Nanobody mutations against a PqqD family protein from Clostridiales bacterium

Target sequence: MKIKNGFILSRVGDDMVAVATGELSGEFSNLIVLNSVGTFLWEKLSAEGGADAESLASAVLEEYEIDEKTARADISVFLDRLSAAGILEN

Starting nanobody, numbered sequentially like the target: QVQLQESGGGLVQAGGSLRLSCAGSGRISDFLIMAWFRQAPGKEREFVSSINIRTGSTVYRDSVKGRFTIARDNAANAVYLQMNSLKPEDTAVYYCAAIRPGERRFYWGQGTQVTVSS

In silico complex, binder last:
Amino acid sequence: MKIKNGFILSRVGDDMVAVATGELSGEFSNLIVLNSVGTFLWEKLSAEGGADAESLASAVLEEYEIDEKTARADISVFLDRLSAAGILEN
Amino acid sequence: QVQLQESGGGLVQAGGSLRLSCAGSGRISDFLIMAWFRQAPGKEREFVSSINIRTGSTVYRDSVKGRFTIARDNAANAVYLQMNSLKPEDTAVYYCAAIRPGERRFYWGQGTQVTVSS
């Protein structure tokens, strides 16, 4: 899974804001606000090669003090929302 | 060079209303998104609301949904934030921000103070 090319991230205080630019801006018109965990996941999904649910879970468990079941549930919800919005490819 | 100017801030009692305006040195139709952020004393700047200038699509912070309305007015060349049912926790400096198509940063206004007394 990978986030479509054409988003930029901009830090504003404690928030991170994603905005579609270029041709992608015709499909995604809203500003997207991310908390710290959402930013972490977004960056992994934007990286070359993207990420899958298992690699995201491993990264979150290494970076944050959170139990595995909660981490996997939160990742699943996040991925479902991005997928339903058409933001993910593959 | 983009310059944004906020106006309409002031002192209001809890439950009251204010309308903020943001105007630019150029035409707002040249922006992709215009937005409002706010910063309370001792806190970081936080998102409040945004509008896509071409589509009119809006986003709101959860704590302001149903109380605040962002709108564009192309004839007046401005974006507005109507703030109703104001609470003391809405007290902050409110900043207008905008991003142009193809650019990677926001332009910022200087801010307007909103103070909500109990």

All structures and binding effects here are computed, not measured, and may be mistaken.

Candidate 1. For N52->Y + E103->D, predicted binding is higher. In the binder's CDR2, N52 hydrogen-bonds to the backbone of target S29. Y52 instead reaches the backbone of target A20 and packs against target S29 and N30, while CDR3 position 103 stays peripheral. The larger ring plausibly helps, but neither mutation is isolated. Both enter the incumbent.

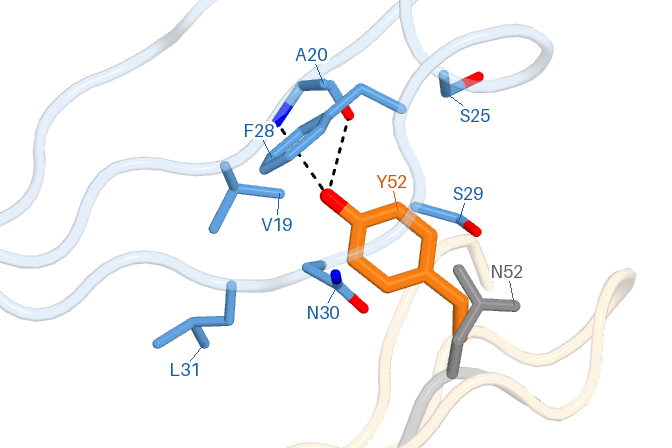
N52->Y, with the old side chain in gray, the new one in orange, and target residues including A20, S29 and N30 in blue. Throughout, dashed lines are the polar contacts of just the one model drawn; some don't hold up in repeat predictions, and the text doesn't count them.

Candidate 2. The T55->L + S57->N pair reduces predicted affinity. In the incumbent, both CDR2 residues rest against target S29, and S57 hydrogen-bonds to the S29 backbone and to N30. The candidate has no reliable docked structure, so crowding of this target loop is only a guess.

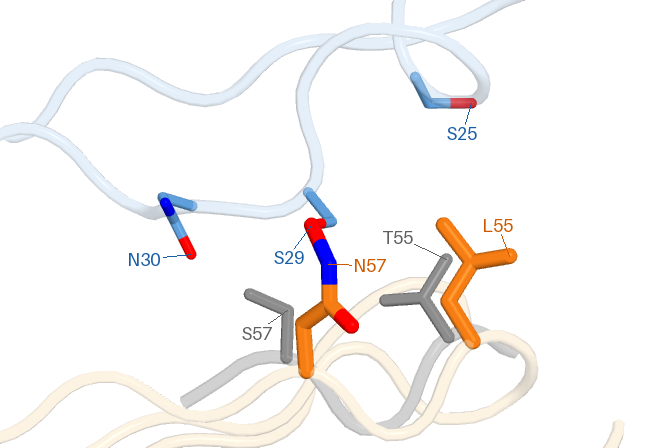
T55->L + S57->N beside target S25, S29 and N30.

Candidate 3. The short version for Y52->H + R105->Y: likely worse binding. H52 keeps the contact with target S29 but loses the packing on N30 and the bond to the A20 backbone. CDR3 position 105 only grazes the target either way. The smaller, more polar ring may cover the site less well, though the two effects cannot be separated.

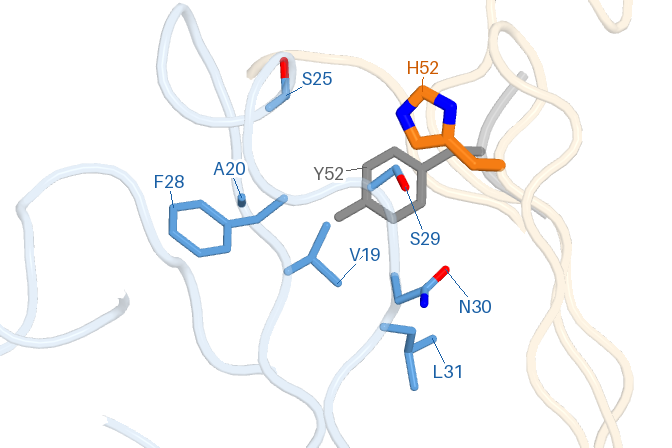
Y52->H near target A20, S29 and N30.

Candidate 4. Applied to the incumbent, S57->H is predicted to disfavor binding. It replaces a small hydroxyl side chain at target S29 and N30 with a rigid ring, and no dependable binding mode emerges. Space here may be limited.

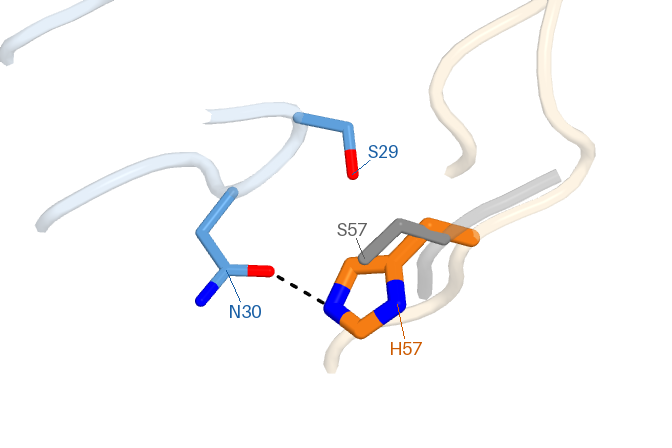
S57->H beside target S29 and N30.

Candidate 5. What R104->M does to predicted binding is weaken it. R104, in CDR3, only brushes target I8, yet the uncharged replacement leaves the complex uncertain. The contacts do not explain this.

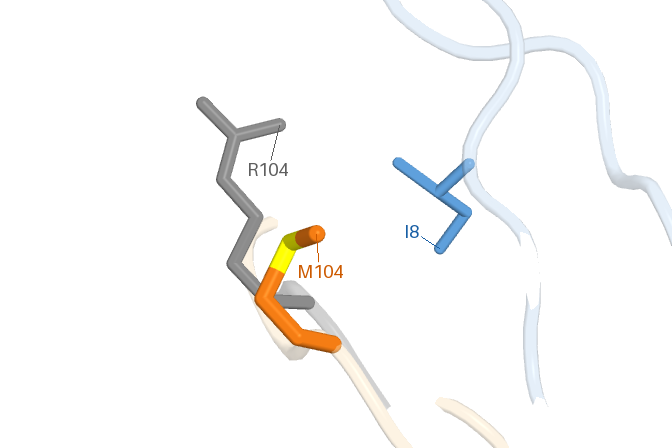
R104->M near target I8.

Candidate 6. For S57->N alone, predicted binding is steady. N57 trades the serine's contacts with target S29 and N30 for a hydrogen bond to S29, apparently an even exchange. This points to T55->L, alone or in combination, as the problem in candidate 2. The incumbent keeps S57.

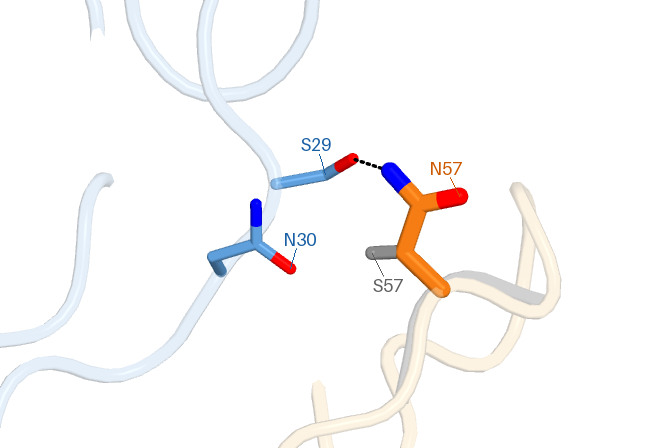
S57->N beside target S29 and N30.

Candidate 7. The V59->T substitution enhances predicted affinity. V59, in CDR2, simply packs against target N30. Threonine has nearly the same shape but adds a hydroxyl, and T59 hydrogen-bonds to target N30 and the L31 backbone while packing on L31. Satisfying these polar groups seems to outweigh the loss of the binder's S57 bond to N30. T59 joins the incumbent.

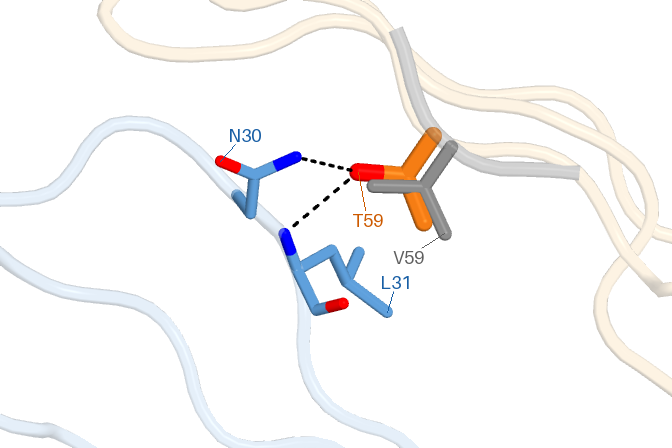
V59->T beside target N30 and L31.

Candidate 8. The short version for S57->G: likely much better binding. Glycine gives up the packing and backbone bond at target S29 and hardly touches it. Its binder neighbors gain, however: Y52 bonds to the backbone of target N30, and T55 bonds to target S29. Extra room or backbone freedom probably lets CDR2 settle more closely. G57 is carried forward.

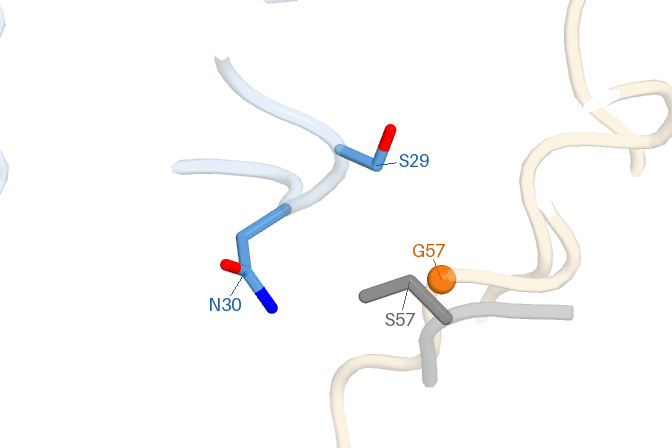
S57->G beside target S29 and N30.

Candidate 9. Applied to the incumbent, L32->F + G57->Y is predicted to strongly disfavor binding. L32, in CDR1, packs against target T21, and G57 lies next to target S29. With rings at both positions, no trustworthy complex forms. Filling the space at 57 is a plausible cause, but this pair cannot establish it.

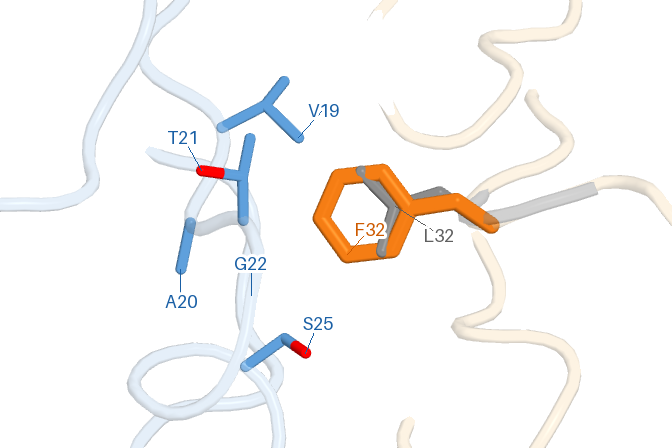
L32->F, overlaid on the earlier design's pose, near target V19, T21 and G22.

Candidate 10. What L32->W + T55->N does to predicted binding is weaken it sharply. W32 extends the leucine's contact with target T21 to G22, but N55 loses the threonine's bond to target S29. Binder Y52 and T58 also lose bonds to target N30. The added CDR1 surface comes with a looser CDR2, and either mutation could be responsible.

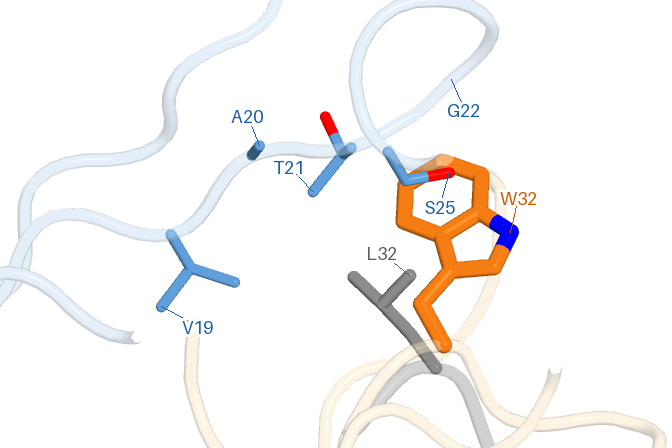
L32->W beside target T21 and G22.

Candidate 11. For S50->N, predicted binding is far lower. S50, in CDR2, packs against target L31, and the variant cannot be placed with confidence. A larger polar amide probably fits poorly against that hydrophobic side chain.

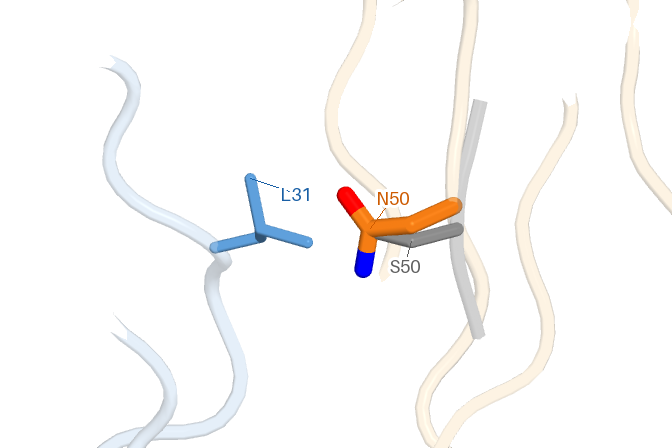
S50->N beside target L31.

Candidate 12. The T55->S substitution greatly reduces predicted affinity. Serine keeps the hydroxyl, yet loses the bond to target S29 and makes no lasting contact. Binder T58 and T59 lose their bonds to target N30 as well. Threonine's methyl branch may hold the hydroxyl, and the surrounding loop, in position.

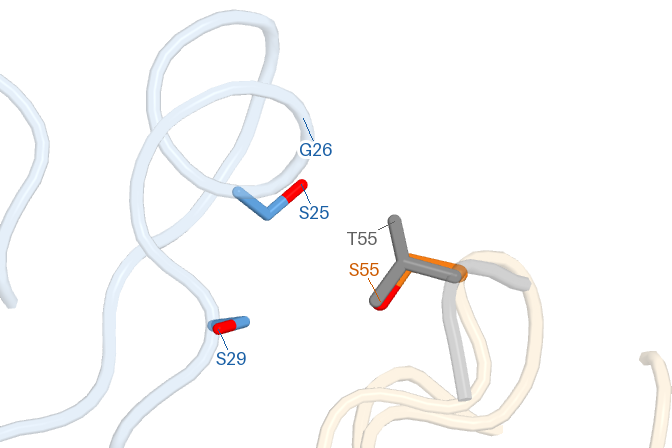
T55->S near target S25, G26 and S29.

Candidate 13. The short version for L32->W + T55->V: likely much worse binding. W32 spreads from target T21 onto G22 and S25. V55 packs on target G26 but has no hydroxyl for S29, and binder T58 and T59 again lose their bonds to target N30. The resemblance to candidate 12 suggests that position 55 needs both branch and hydroxyl, although W32 may contribute to the loss.

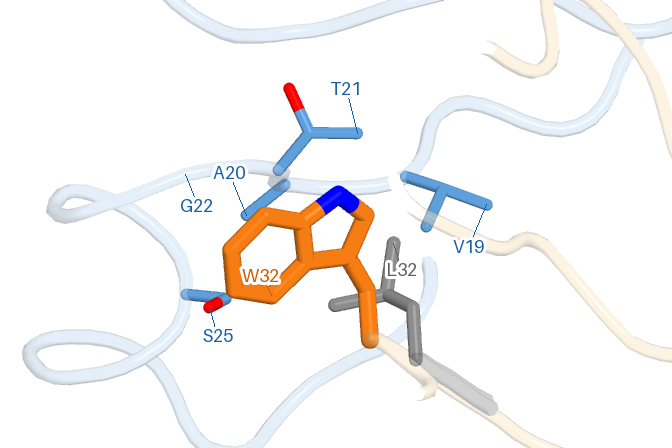
L32->W beside target T21, G22 and S25.

Candidate 14. Applied to the incumbent, Y52->F is predicted to be binding-neutral. F52 loses the bonds to the target's A20 and N30 backbone but still packs against V19, S25, S29 and N30. The ring therefore seems to matter more than those bonds. The incumbent keeps Y52.

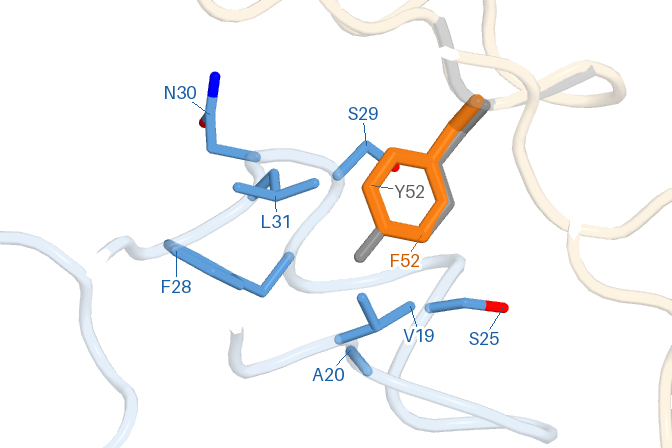
Y52->F among target V19, A20, S25, S29 and N30.

Candidate 15. What R54->L + G57->L does to predicted binding is weaken it greatly. The original CDR2 residues only skim target G26 and S29, respectively, and the double leucine yields no credible pose. Bulk at 57 is again a suspect, but the lost arginine cannot be ruled out.

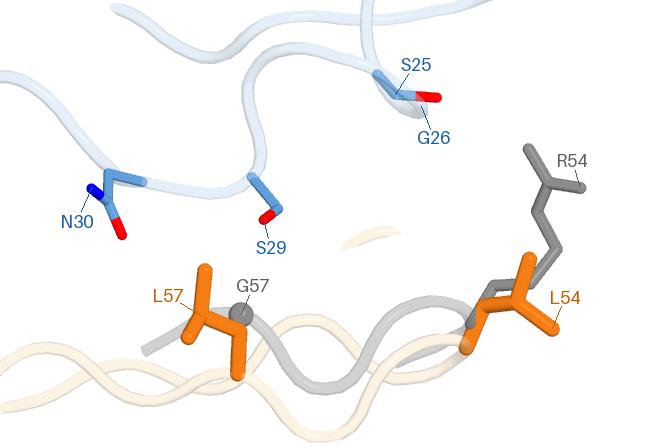
R54->L + G57->L near target G26, S29 and N30.

Candidate 16. For I33->V, predicted binding is steady. The shorter CDR1 side chain keeps target L31 and loses V19, which binder F106 now contacts. This hydrophobic patch appears able to repack around a small change. I33 stays.

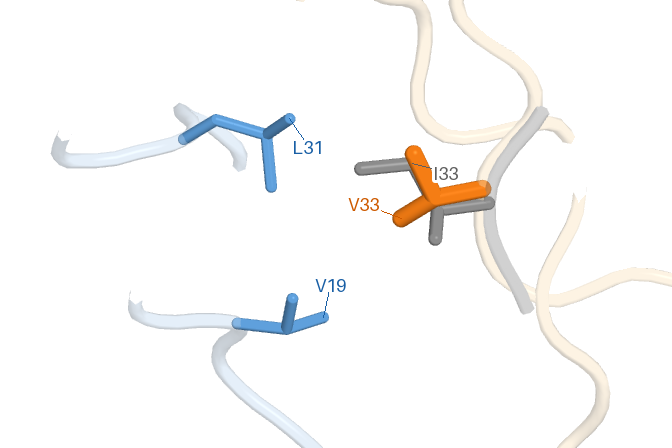
I33->V beside target V19 and L31.

Candidate 17. The G57->Y substitution greatly reduces predicted affinity. A large ring replaces the glycine beside target S29, and the complex is no longer well defined. This mutation alone could account for candidate 9, leaving the effect of L32->F unknown, and it supports the inference that position 57 has little room.

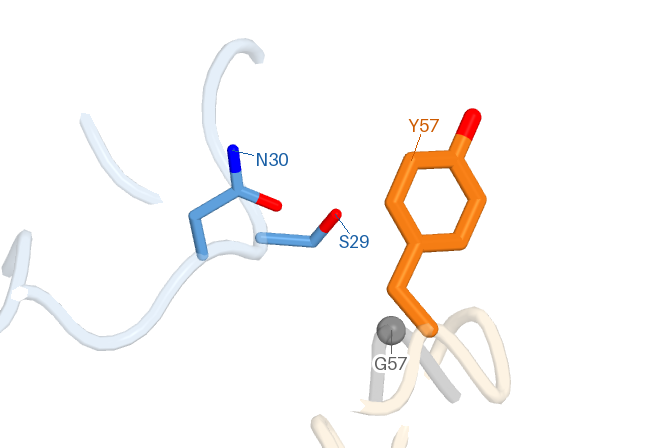
G57->Y beside target S29 and N30.

Candidate 18. The short version for D103->Y: likely no change in binding. Both side chains merely graze target I8, so charge and size appear to matter little at this edge of CDR3. The incumbent keeps D103.

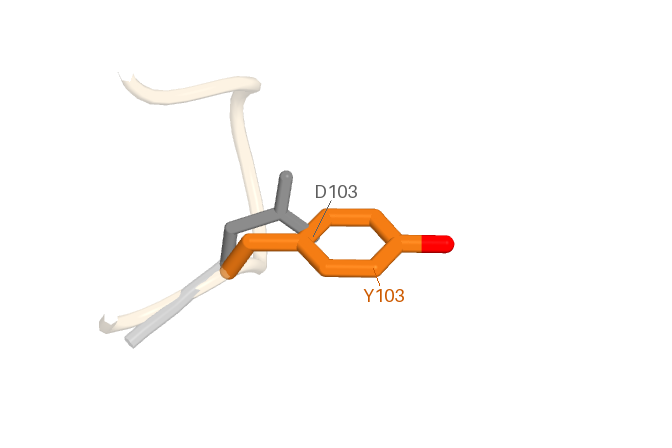
D103->Y, with no target residue close enough to be drawn.

The best design is candidate 8, which carries N52->Y + S57->G + V59->T + E103->D. It has a confidently modelled interface and is predicted to bind far better than the starting nanobody.

Final sequence: QVQLQESGGGLVQAGGSLRLSCAGSGRISDFLIMAWFRQAPGKEREFVSSIYIRTGGTTYRDSVKGRFTIARDNAANAVYLQMNSLKPEDTAVYYCAAIRPGDRRFYWGQGTQVTVSS

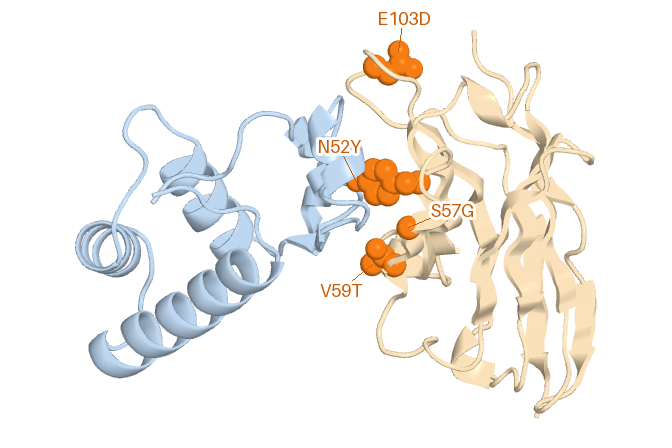
The whole final complex, with the target in pale blue, the binder in pale orange, and side chains that differ from the start as orange spheres.

The predictions favor a binder whose CDR2 fits closely against the target's S29, N30 and L31 loop. That means a six-membered aromatic ring at binder position 52, threonine at 55 to bond with target S29, glycine at 57, and threonine at 59 to bond with target N30 and the L31 backbone. The backbone of binder T58 adds another bond to N30, and a small serine suits position 50 against target L31.

Hydrophobic packing supplies most of the remaining modelled interface. Binder I33 covers target V19 and L31, with valine tolerated, and L32 rests on target T21. Binder F47 meets target L31 and V33, while F37, F106 and W108 gather around target V12. Those aromatics were never varied, so their importance is inferred from contacts alone.

The predictions argue against rings at binder position 57, asparagine at 50, methionine in place of R104, and even the conservative change from threonine to serine at 55. Aromatics at 32 appear only in pairs with much weaker predicted binding and were never tested alone. Position 103 looks permissive. Overall, the predictions favor preserving the fit of CDR2 over adding bulk to gain contacts.